# A minibinder against a TIR domain from Stratiformator vulcanicus

A phenylalanine projects from one of the target's helices, and the starting binder gathers two aromatic rings and an isoleucine around it. The target is a TIR domain protein from Stratiformator vulcanicus, possibly one domain of a longer chain, and the binder is a 94-residue miniprotein. Every structure and binding outcome described here comes from prediction, and none has been measured.

Target sequence: MPRPTSRKRKKSGQEDDAEFRVFVSHATYDKFLAKVICEKIEACHENATTFRDDRDINGGDVIPEAIRDAIKQCHEFCVIMTPESAERPWVHYEMGMADMRDDVQIVPFFYHAEPNNLPAFVTRRRGYQLDEIDDYLEDLVGRIERKIT

Starting binder: QRPRRRPIRLTPEQLHLLFDFERDLQRNPEKARVVADAARRMSDEEQRAKLIQFLEENGVDVNDPDGGGAGFDIDLDDYIDFLLDILFGRRRRR

Computed backbone of the complex, before any changes:
Amino acid sequence: MPRPTSRKRKKSGQEDDAEFRVFVSHATYDKFLAKVICEKIEACHENATTFRDDRDINGGDVIPEAIRDAIKQCHEFCVIMTPESAERPWVHYEMGMADMRDDVQIVPFFYHAEPNNLPAFVTRRRGYQLDEIDDYLEDLVGRIERKIT
Amino acid sequence: QRPRRRPIRLTPEQLHLLFDFERDLQRNPEKARVVADAARRMSDEEQRAKLIQFLEENGVDVNDPDGGGAGFDIDLDDYIDFLLDILFGRRRRR
Repeated sequence: MPRPTSRKRKKSGQEDDAEFRVFVSHATYDKFLAKVICEKIEACHENATTFRDDRDINGGDVIPEAIRDAIKQCHEFCVIMTPESAERPWVHYEMGMADMRDDVQIVPFFYHAEPNNLPAFVTRRRGYQLDEIDDYLEDLVGRIERKIT
Repeated sequence: QRPRRRPIRLTPEQLHLLFDFERDLQRNPEKARVVADAARRMSDEEQRAKLIQFLEENGVDVNDPDGGGAGFDIDLDDYIDFLLDILFGRRRRR
């Protein structure tokens, strides 16, 4: 049974207004890396929260409403690009939904993915290798602080 | 719920050891079956000991958290759970 959420509970409308929601898209086989990245994101700022969908995708599945809502409401969309996620239609689906928004930062994290095997939508974006995690977190903190001020 | 084991610190380069291993299993179904058969014969503690042995054979000092540079705190029990999902998959198990 999948857990409904991996977030610490926050209360009050003022804390929700200060919340910076990061959606993390990944293939099921990459869920360990996603967990590690989410832990780093949540540790970098008290207002940072993450959402990731740990479900495995079976053929014919539709996008659950909760996933659509999380993508519509996120402030930042991270996608973990590995050989597995590059081939997963579900991950491309989520990227497509995020790309329809013009007000969300879309950030690829690259691990073991070769650029020539990736769609142009991904490769034209500012992305980070895993060893650049501290650079990403510094940029993320800047974005969070600008939102809450 | 059970007592947590201390995480180990891996640099991004050392984290490649874990990813290279799991990618190899994904690319080689026959190797994955051999590893799965071996894993069925091991207790949780034996699986963890084998993973630690693998890391140490590849230069990781699991008792020294001083990896330098950017690092990741890795819960090996979580990684083993992830490997078991790869090896046994929800379609093959449960």

That phenylalanine is the target's Phe32, met by the binder's Ile74, Tyr79 and Phe82. Nearby, the target's Lys31 and Lys35 form salt bridges with Asp85 and Asp78 of the binder's fourth helix. The binder's first helix runs past the target's Tyr29, Leu33, Tyr111, His112 and Asp131, while its second strand sets Phe72 among Val36, Lys40, Leu130 and Ile133.

Each mutant is compared with the parent sequence, meaning the best design so far. Edits always refer to binder positions.

## 1. F82E

F82E gives a predicted loss. In the binder's fourth helix, Phe82 lies against the target's Lys31 and Phe32. Glutamate still reaches Phe32 and forms a salt bridge with Lys31, but offers much less nonpolar surface. The new ion pair probably cannot repay the loss of a ring covering its aromatic neighbour. The parent sequence stays.

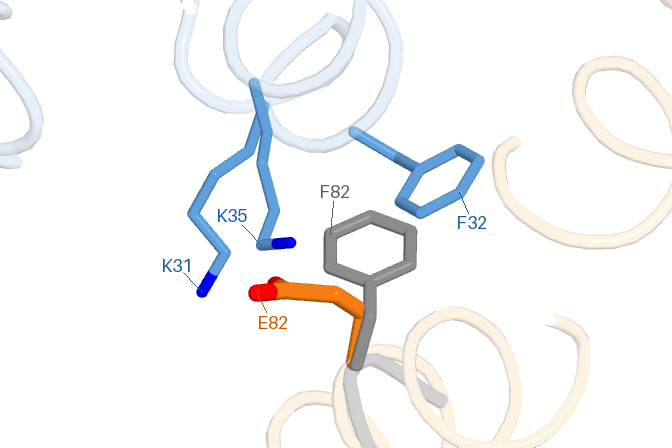
F82E beside the target's Lys31, Phe32 and Lys35, with the old binder overlaid on the new pose, the old side chain gray, the new one orange and target residues blue. In every panel, a dashed line is a polar contact in that particular model; a bond that most other predictions lack is treated as absent in the text.

## 2. Q26Y

With Q26Y, predicted binding is about the same. Gln26, in the first helix, rests against the target's Tyr29, and tyrosine does likewise, although the binder settles somewhat differently. Pairing two aromatic rings brings no evident advantage here, and the edit is not kept.

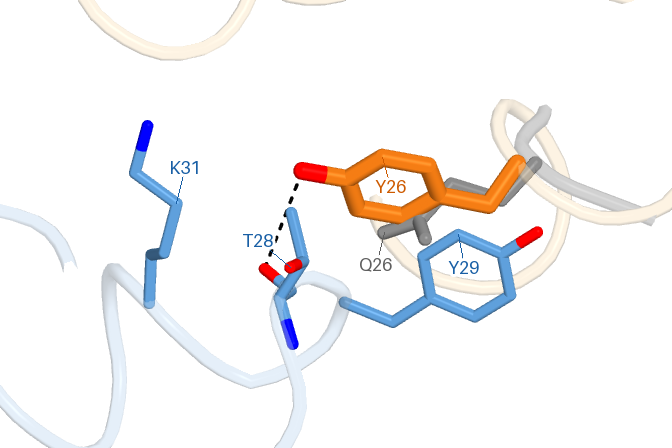
Q26Y near the target's Thr28, Tyr29 and Lys31, with the old binder overlaid on the new pose.

## 3. F72M

The F72M mutant is less likely to bind, by the model. Methionine on the second strand meets the same target residues as phenylalanine: Val36, Lys40, Leu130 and Ile133. The binder moves, however, gaining a hydrogen bond from its Asp20 to the target's His112 and bringing its Arg9 near the like charge of Lys40. A flexible chain may fill this hydrophobic pocket less well than a rigid ring. Phe72 is retained.

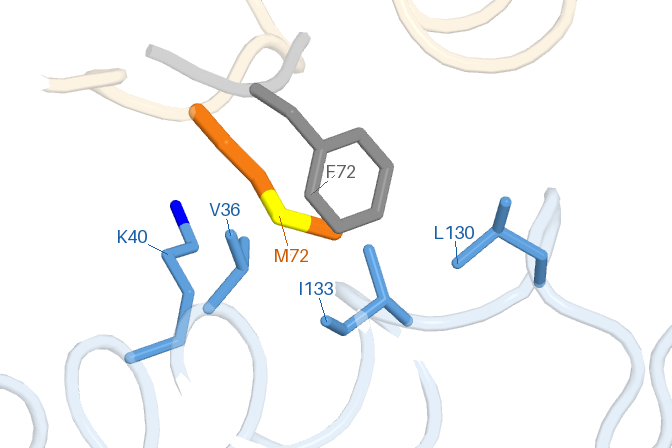
F72M among the target's Val36, Lys40, Leu130 and Ile133.

## 4. F72L

F72L brings a large predicted loss. The model can no longer place the binder with confidence, so there are no reliable new contacts to read. Leucine is hydrophobic but shorter and branched, which suggests that the pocket selects for size and shape as well. The parent sequence is unchanged.

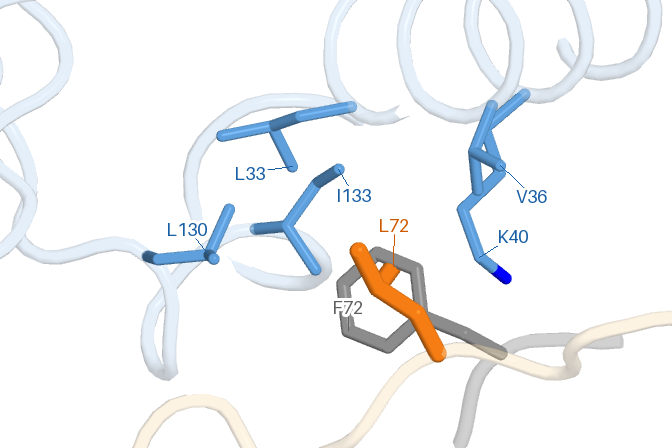
F72L with the target's Leu33, Val36, Lys40, Leu130 and Ile133.

## 5. R23L/D78I

R23L/D78I leaves the binder far less likely to bind, by the model, and its position on the target becomes uncertain. In the parent sequence, Arg23 of the first helix only grazes the target's Glu84, while Asp78 of the fourth lies against Lys35 and forms a salt bridge with it. Both edits put a hydrophobic side chain where a charge faced its opposite. Losing the bridge is a plausible cause, but neither edit is tested alone, and both are dropped.

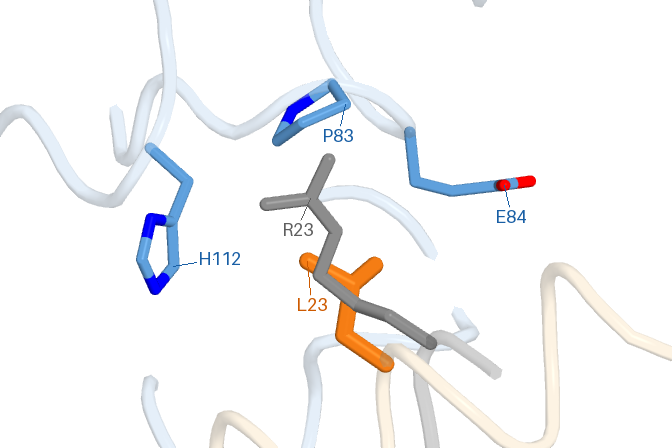
R23L near the target's Pro83, Glu84 and His112.

## 6. R90Y

R90Y makes no appreciable predicted difference. Position 90 lies in the binder's C-terminal tail, where neither arginine nor tyrosine holds a lasting contact with the target. An aromatic ring with no partner has little to add, and Arg90 stays.

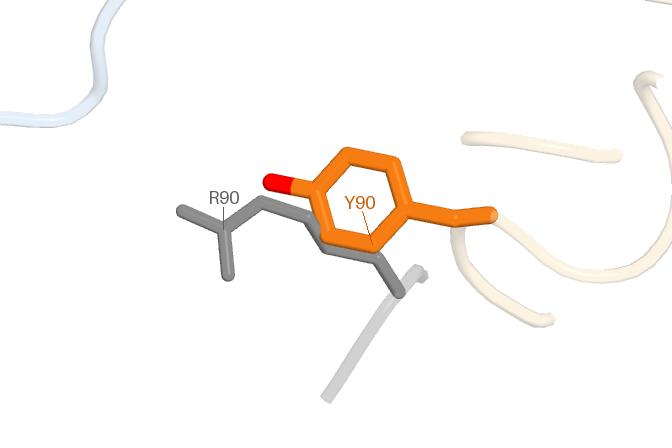
R90Y, with the old binder overlaid on the new pose and no target residue close enough to draw.

## 7. A70N

A70N yields a predicted gain. Ala70, in the loop leading into the second strand, brushes the target's Ile133 and Asp134, and asparagine just as lightly brushes Lys40 and Asp134. These faint contacts do not explain the result. An amide may suit the polar surroundings, or asparagine may favor a useful turn in the loop. This mutant becomes the parent sequence.

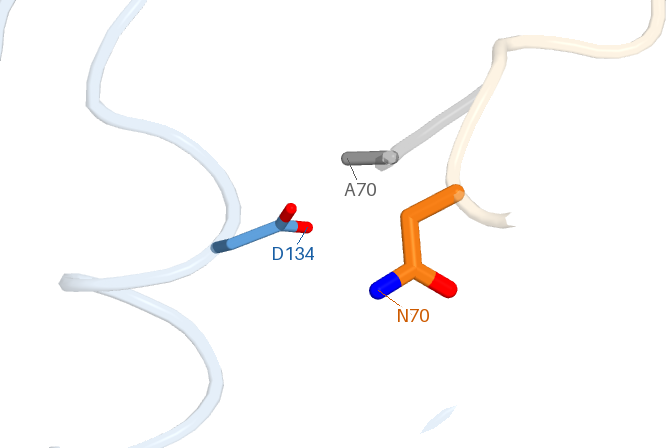
A70N beside the target's Asp134, with the old binder overlaid on the new pose.

## 8. Y79F

A predicted loss follows from Y79F. Both rings sit against the target's Phe32 from the fourth helix, and the only chemical difference is the hydroxyl. The contacts leave the loss unexplained, since that group shows no hydrogen bond to the target. It might support the binder's own fold or suit a partly exposed position. Tyr79 is kept.

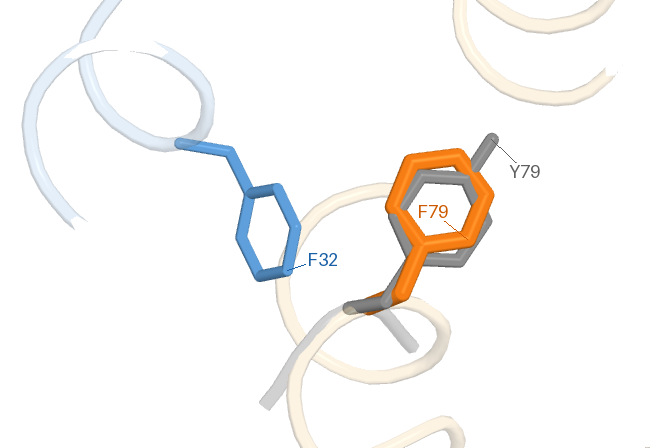
Y79F against the target's Phe32.

## 9. F72L

F72L, now on the parent sequence carrying Asn70, again gives a large predicted loss. This time leucine can be seen touching Val36, Lys40, Leu130 and Ile133, but the binder sits differently. Its Asn70 gains contact with the target's Asp131, while its Phe19 leaves Phe32, its Gln26 loses a hydrogen bond to the Tyr29 backbone, and its Gly71 loses a backbone hydrogen bond to Lys40. Seating the smaller side chain seems to pull other parts of the interface out of register. The edit is discarded.

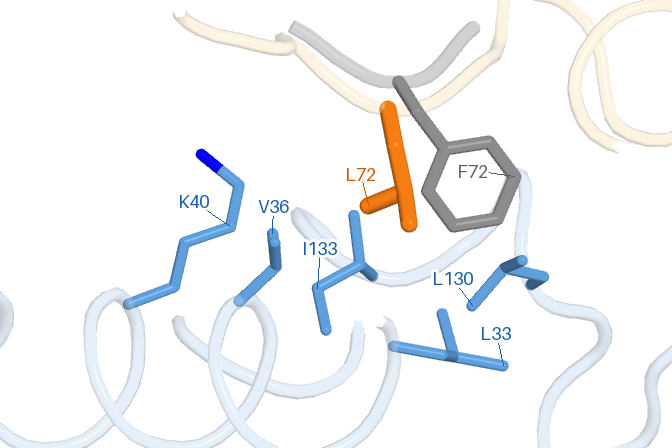
F72L among the target's Leu33, Val36, Lys40, Leu130 and Ile133, with the old binder overlaid on the new pose.

## 10. D73N/Y79S

By the model, D73N/Y79S is much less likely to bind, and no dependable arrangement of the complex emerges. Asp73, on the second strand, had only a marginal contact with the target's Glu39, whereas Tyr79 lay against Phe32. Trading that ring for a small polar serine looks the likelier cause, given the loss with Y79F, but the two effects cannot be separated. Neither edit is carried forward.

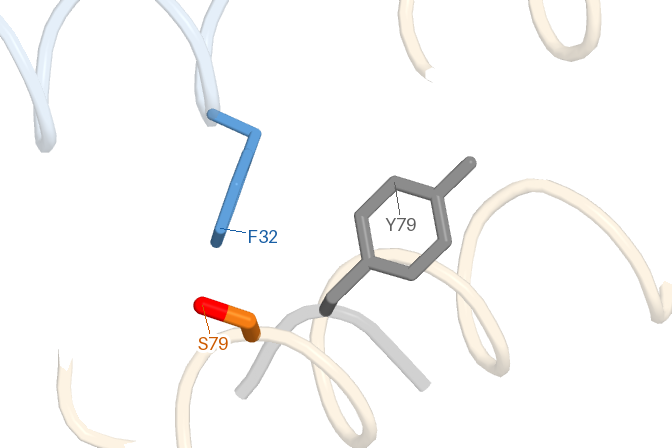
Y79S near the target's Phe32, with the mutant overlaid on the earlier design's pose.

## 11. P12V/R94Q

The outcome of P12V/R94Q is a predicted loss. In the first helix, valine keeps proline's contact with the target's Asp131 and adds Leu130. In the parent's model, the binder's terminal Arg94 hydrogen bonds to the backbone of the target's His26 and Asp53, lies against Thr28 and Trp90, and forms a salt bridge with the target's Glu94. Glutamine holds none of these steadily. That could account for the loss, though contacts from a loose tail deserve caution and the valine may also contribute. The parent sequence stands.

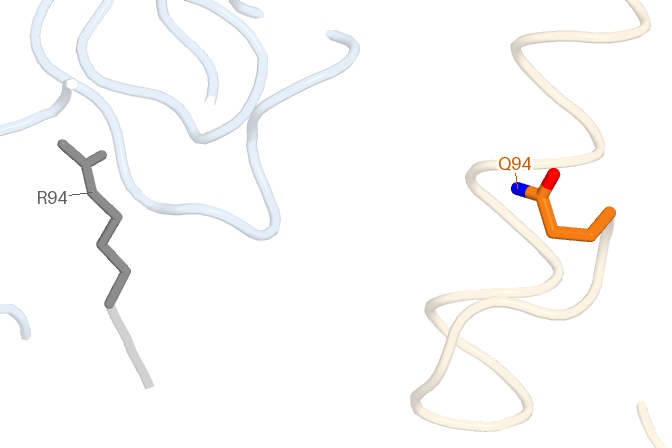
R94Q, with the old binder overlaid on the new pose and no target residue within drawing range.

## 12. F19L/G69P

F19L/G69P is more likely to bind, by the model. Phe19, in the first helix, touches the target's Phe32, Leu33, Tyr111 and Leu130, and leucine keeps only Leu33 and Tyr111. Gly69 has no lasting target contact, and proline just reaches Asp134. The contacts alone do not account for a gain. Leucine may let the helix seat more comfortably, or proline may stiffen the loop ahead of Asn70. Neither can be credited separately, and both enter the parent sequence.

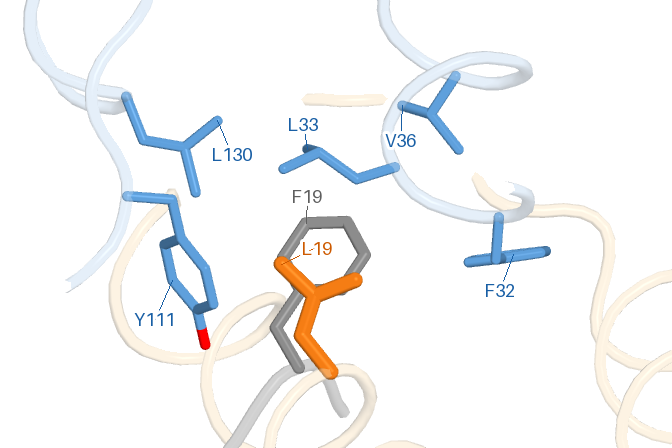
F19L with the target's Phe32, Leu33, Val36, Tyr111 and Leu130.

## 13. F72Q

For F72Q the predicted loss is large, and the model finds no placement it can trust. Glutamine puts a polar amide where the ring sat among the target's Val36, Lys40, Leu130 and Ile133. Together with the methionine and leucine mutants, this points to a need for a broad, flat, nonpolar side chain. Phe72 remains.

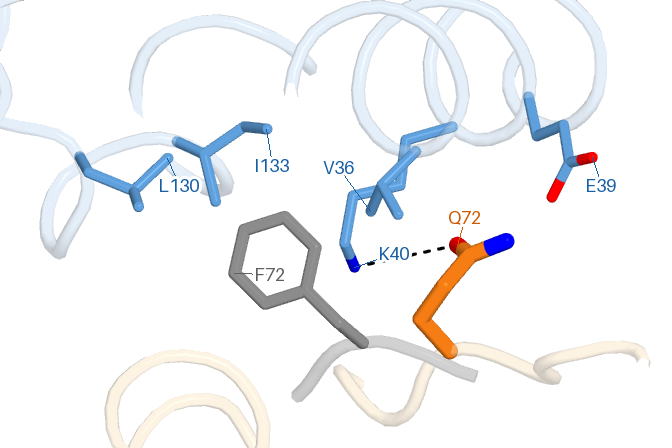
F72Q with the target's Val36, Glu39, Lys40, Leu130 and Ile133.

## 14. L19K

L19K produces a predicted loss. Lysine keeps contact with the target's Tyr111 and forms a salt bridge with Asp30, but gives up Leu33, and the binder repositions. Its His16 gains a hydrogen bond to His112, and its Asn70 reaches Asp131 and the Ile133 backbone. Meanwhile its Asp20 loses hydrogen bonds to Tyr111 and His112, and its Arg23 loses the salt bridge to Asp30. Lysine thus appears to take over an existing ion pair at the cost of hydrophobic contact. Leu19 stays.

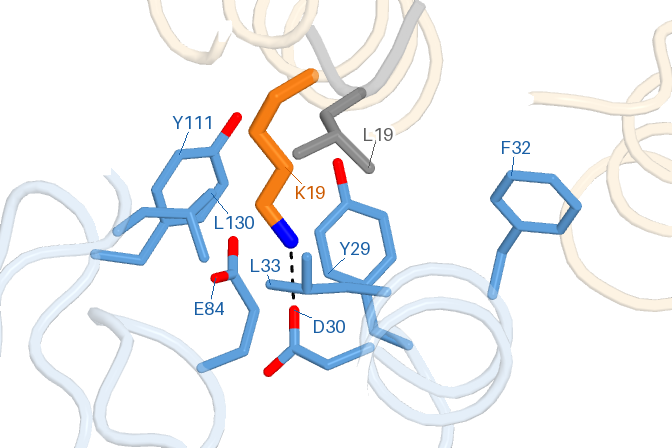
L19K with the target's Tyr29, Asp30, Phe32, Leu33, Glu84, Tyr111 and Leu130.

## 15. D20G

D20G results in a predicted gain. Asp20, in the first helix, hydrogen bonds to the target's Tyr111 and His112, whereas glycine only skims Tyr111. Elsewhere, the binder's Asn70 gains contact with Asp131 and a hydrogen bond to the Ile133 backbone, and its Phe72 loses touch with Val36. The aspartate's bonds may not have repaid the cost of shedding water from its charge, or removing it may ease the fit. The new Asn70 contacts are not a sufficient explanation, since L19K has them too. The edit is kept.

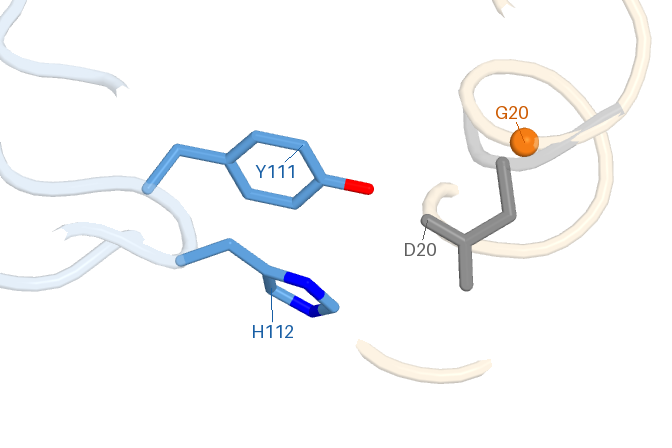
D20G beside the target's Tyr111 and His112.

## The final design

The best design carries F19L/D20G/G69P/A70N. By the model, it is far more likely to bind than the starting binder, and its interface is predicted with confidence.

Final binder: QRPRRRPIRLTPEQLHLLLGFERDLQRNPEKARVVADAARRMSDEEQRAKLIQFLEENGVDVNDPDGGPNGFDIDLDDYIDFLLDILFGRRRRR

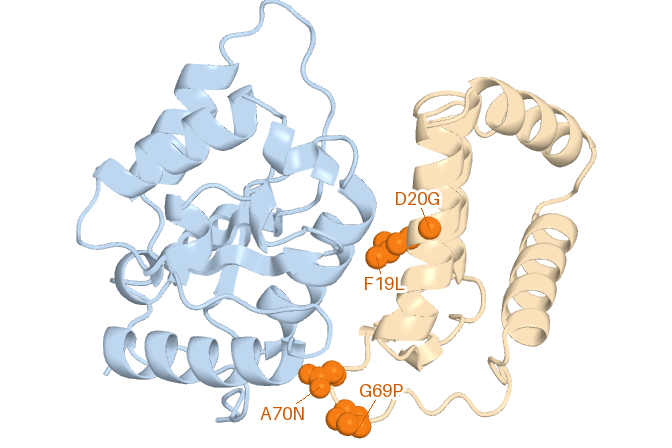
The whole final complex, with the target pale blue, the binder pale orange and the side chains that differ from the start as orange spheres.

## What this target wants from a binder

The predictions favor phenylalanine at binder position 72, finally seated against the target's Lys40, Leu130 and Ile133, with Ile74 covering Val36. Around the target's Phe32, they favor the rings of Tyr79, hydroxyl included, and Phe82. The binder's Asp78 pairs with Lys35, though its value is not tested alone.

Along the first helix, the predictions favor a nonpolar residue at 19 against the target's Leu33 and Tyr111, and glycine over aspartate at 20. In the final model, the binder's His16 meets Tyr111 and His112, and its Gln26 meets Tyr29. Arg23 and Arg27 also lie against Tyr29 and pair with Glu84, with Arg23 reaching Asp30 as well. In the loop, the favored Asn70 follows Pro69 and hydrogen bonds to the target backbone at Asp131, Ile133 and Asp134.

The predictions argue against methionine, leucine or glutamine at 72, and against trading hydrophobic contact for a salt bridge, as with lysine at 19 or glutamate at 82. Adding a tyrosine at 26 or 90 brings no predicted benefit.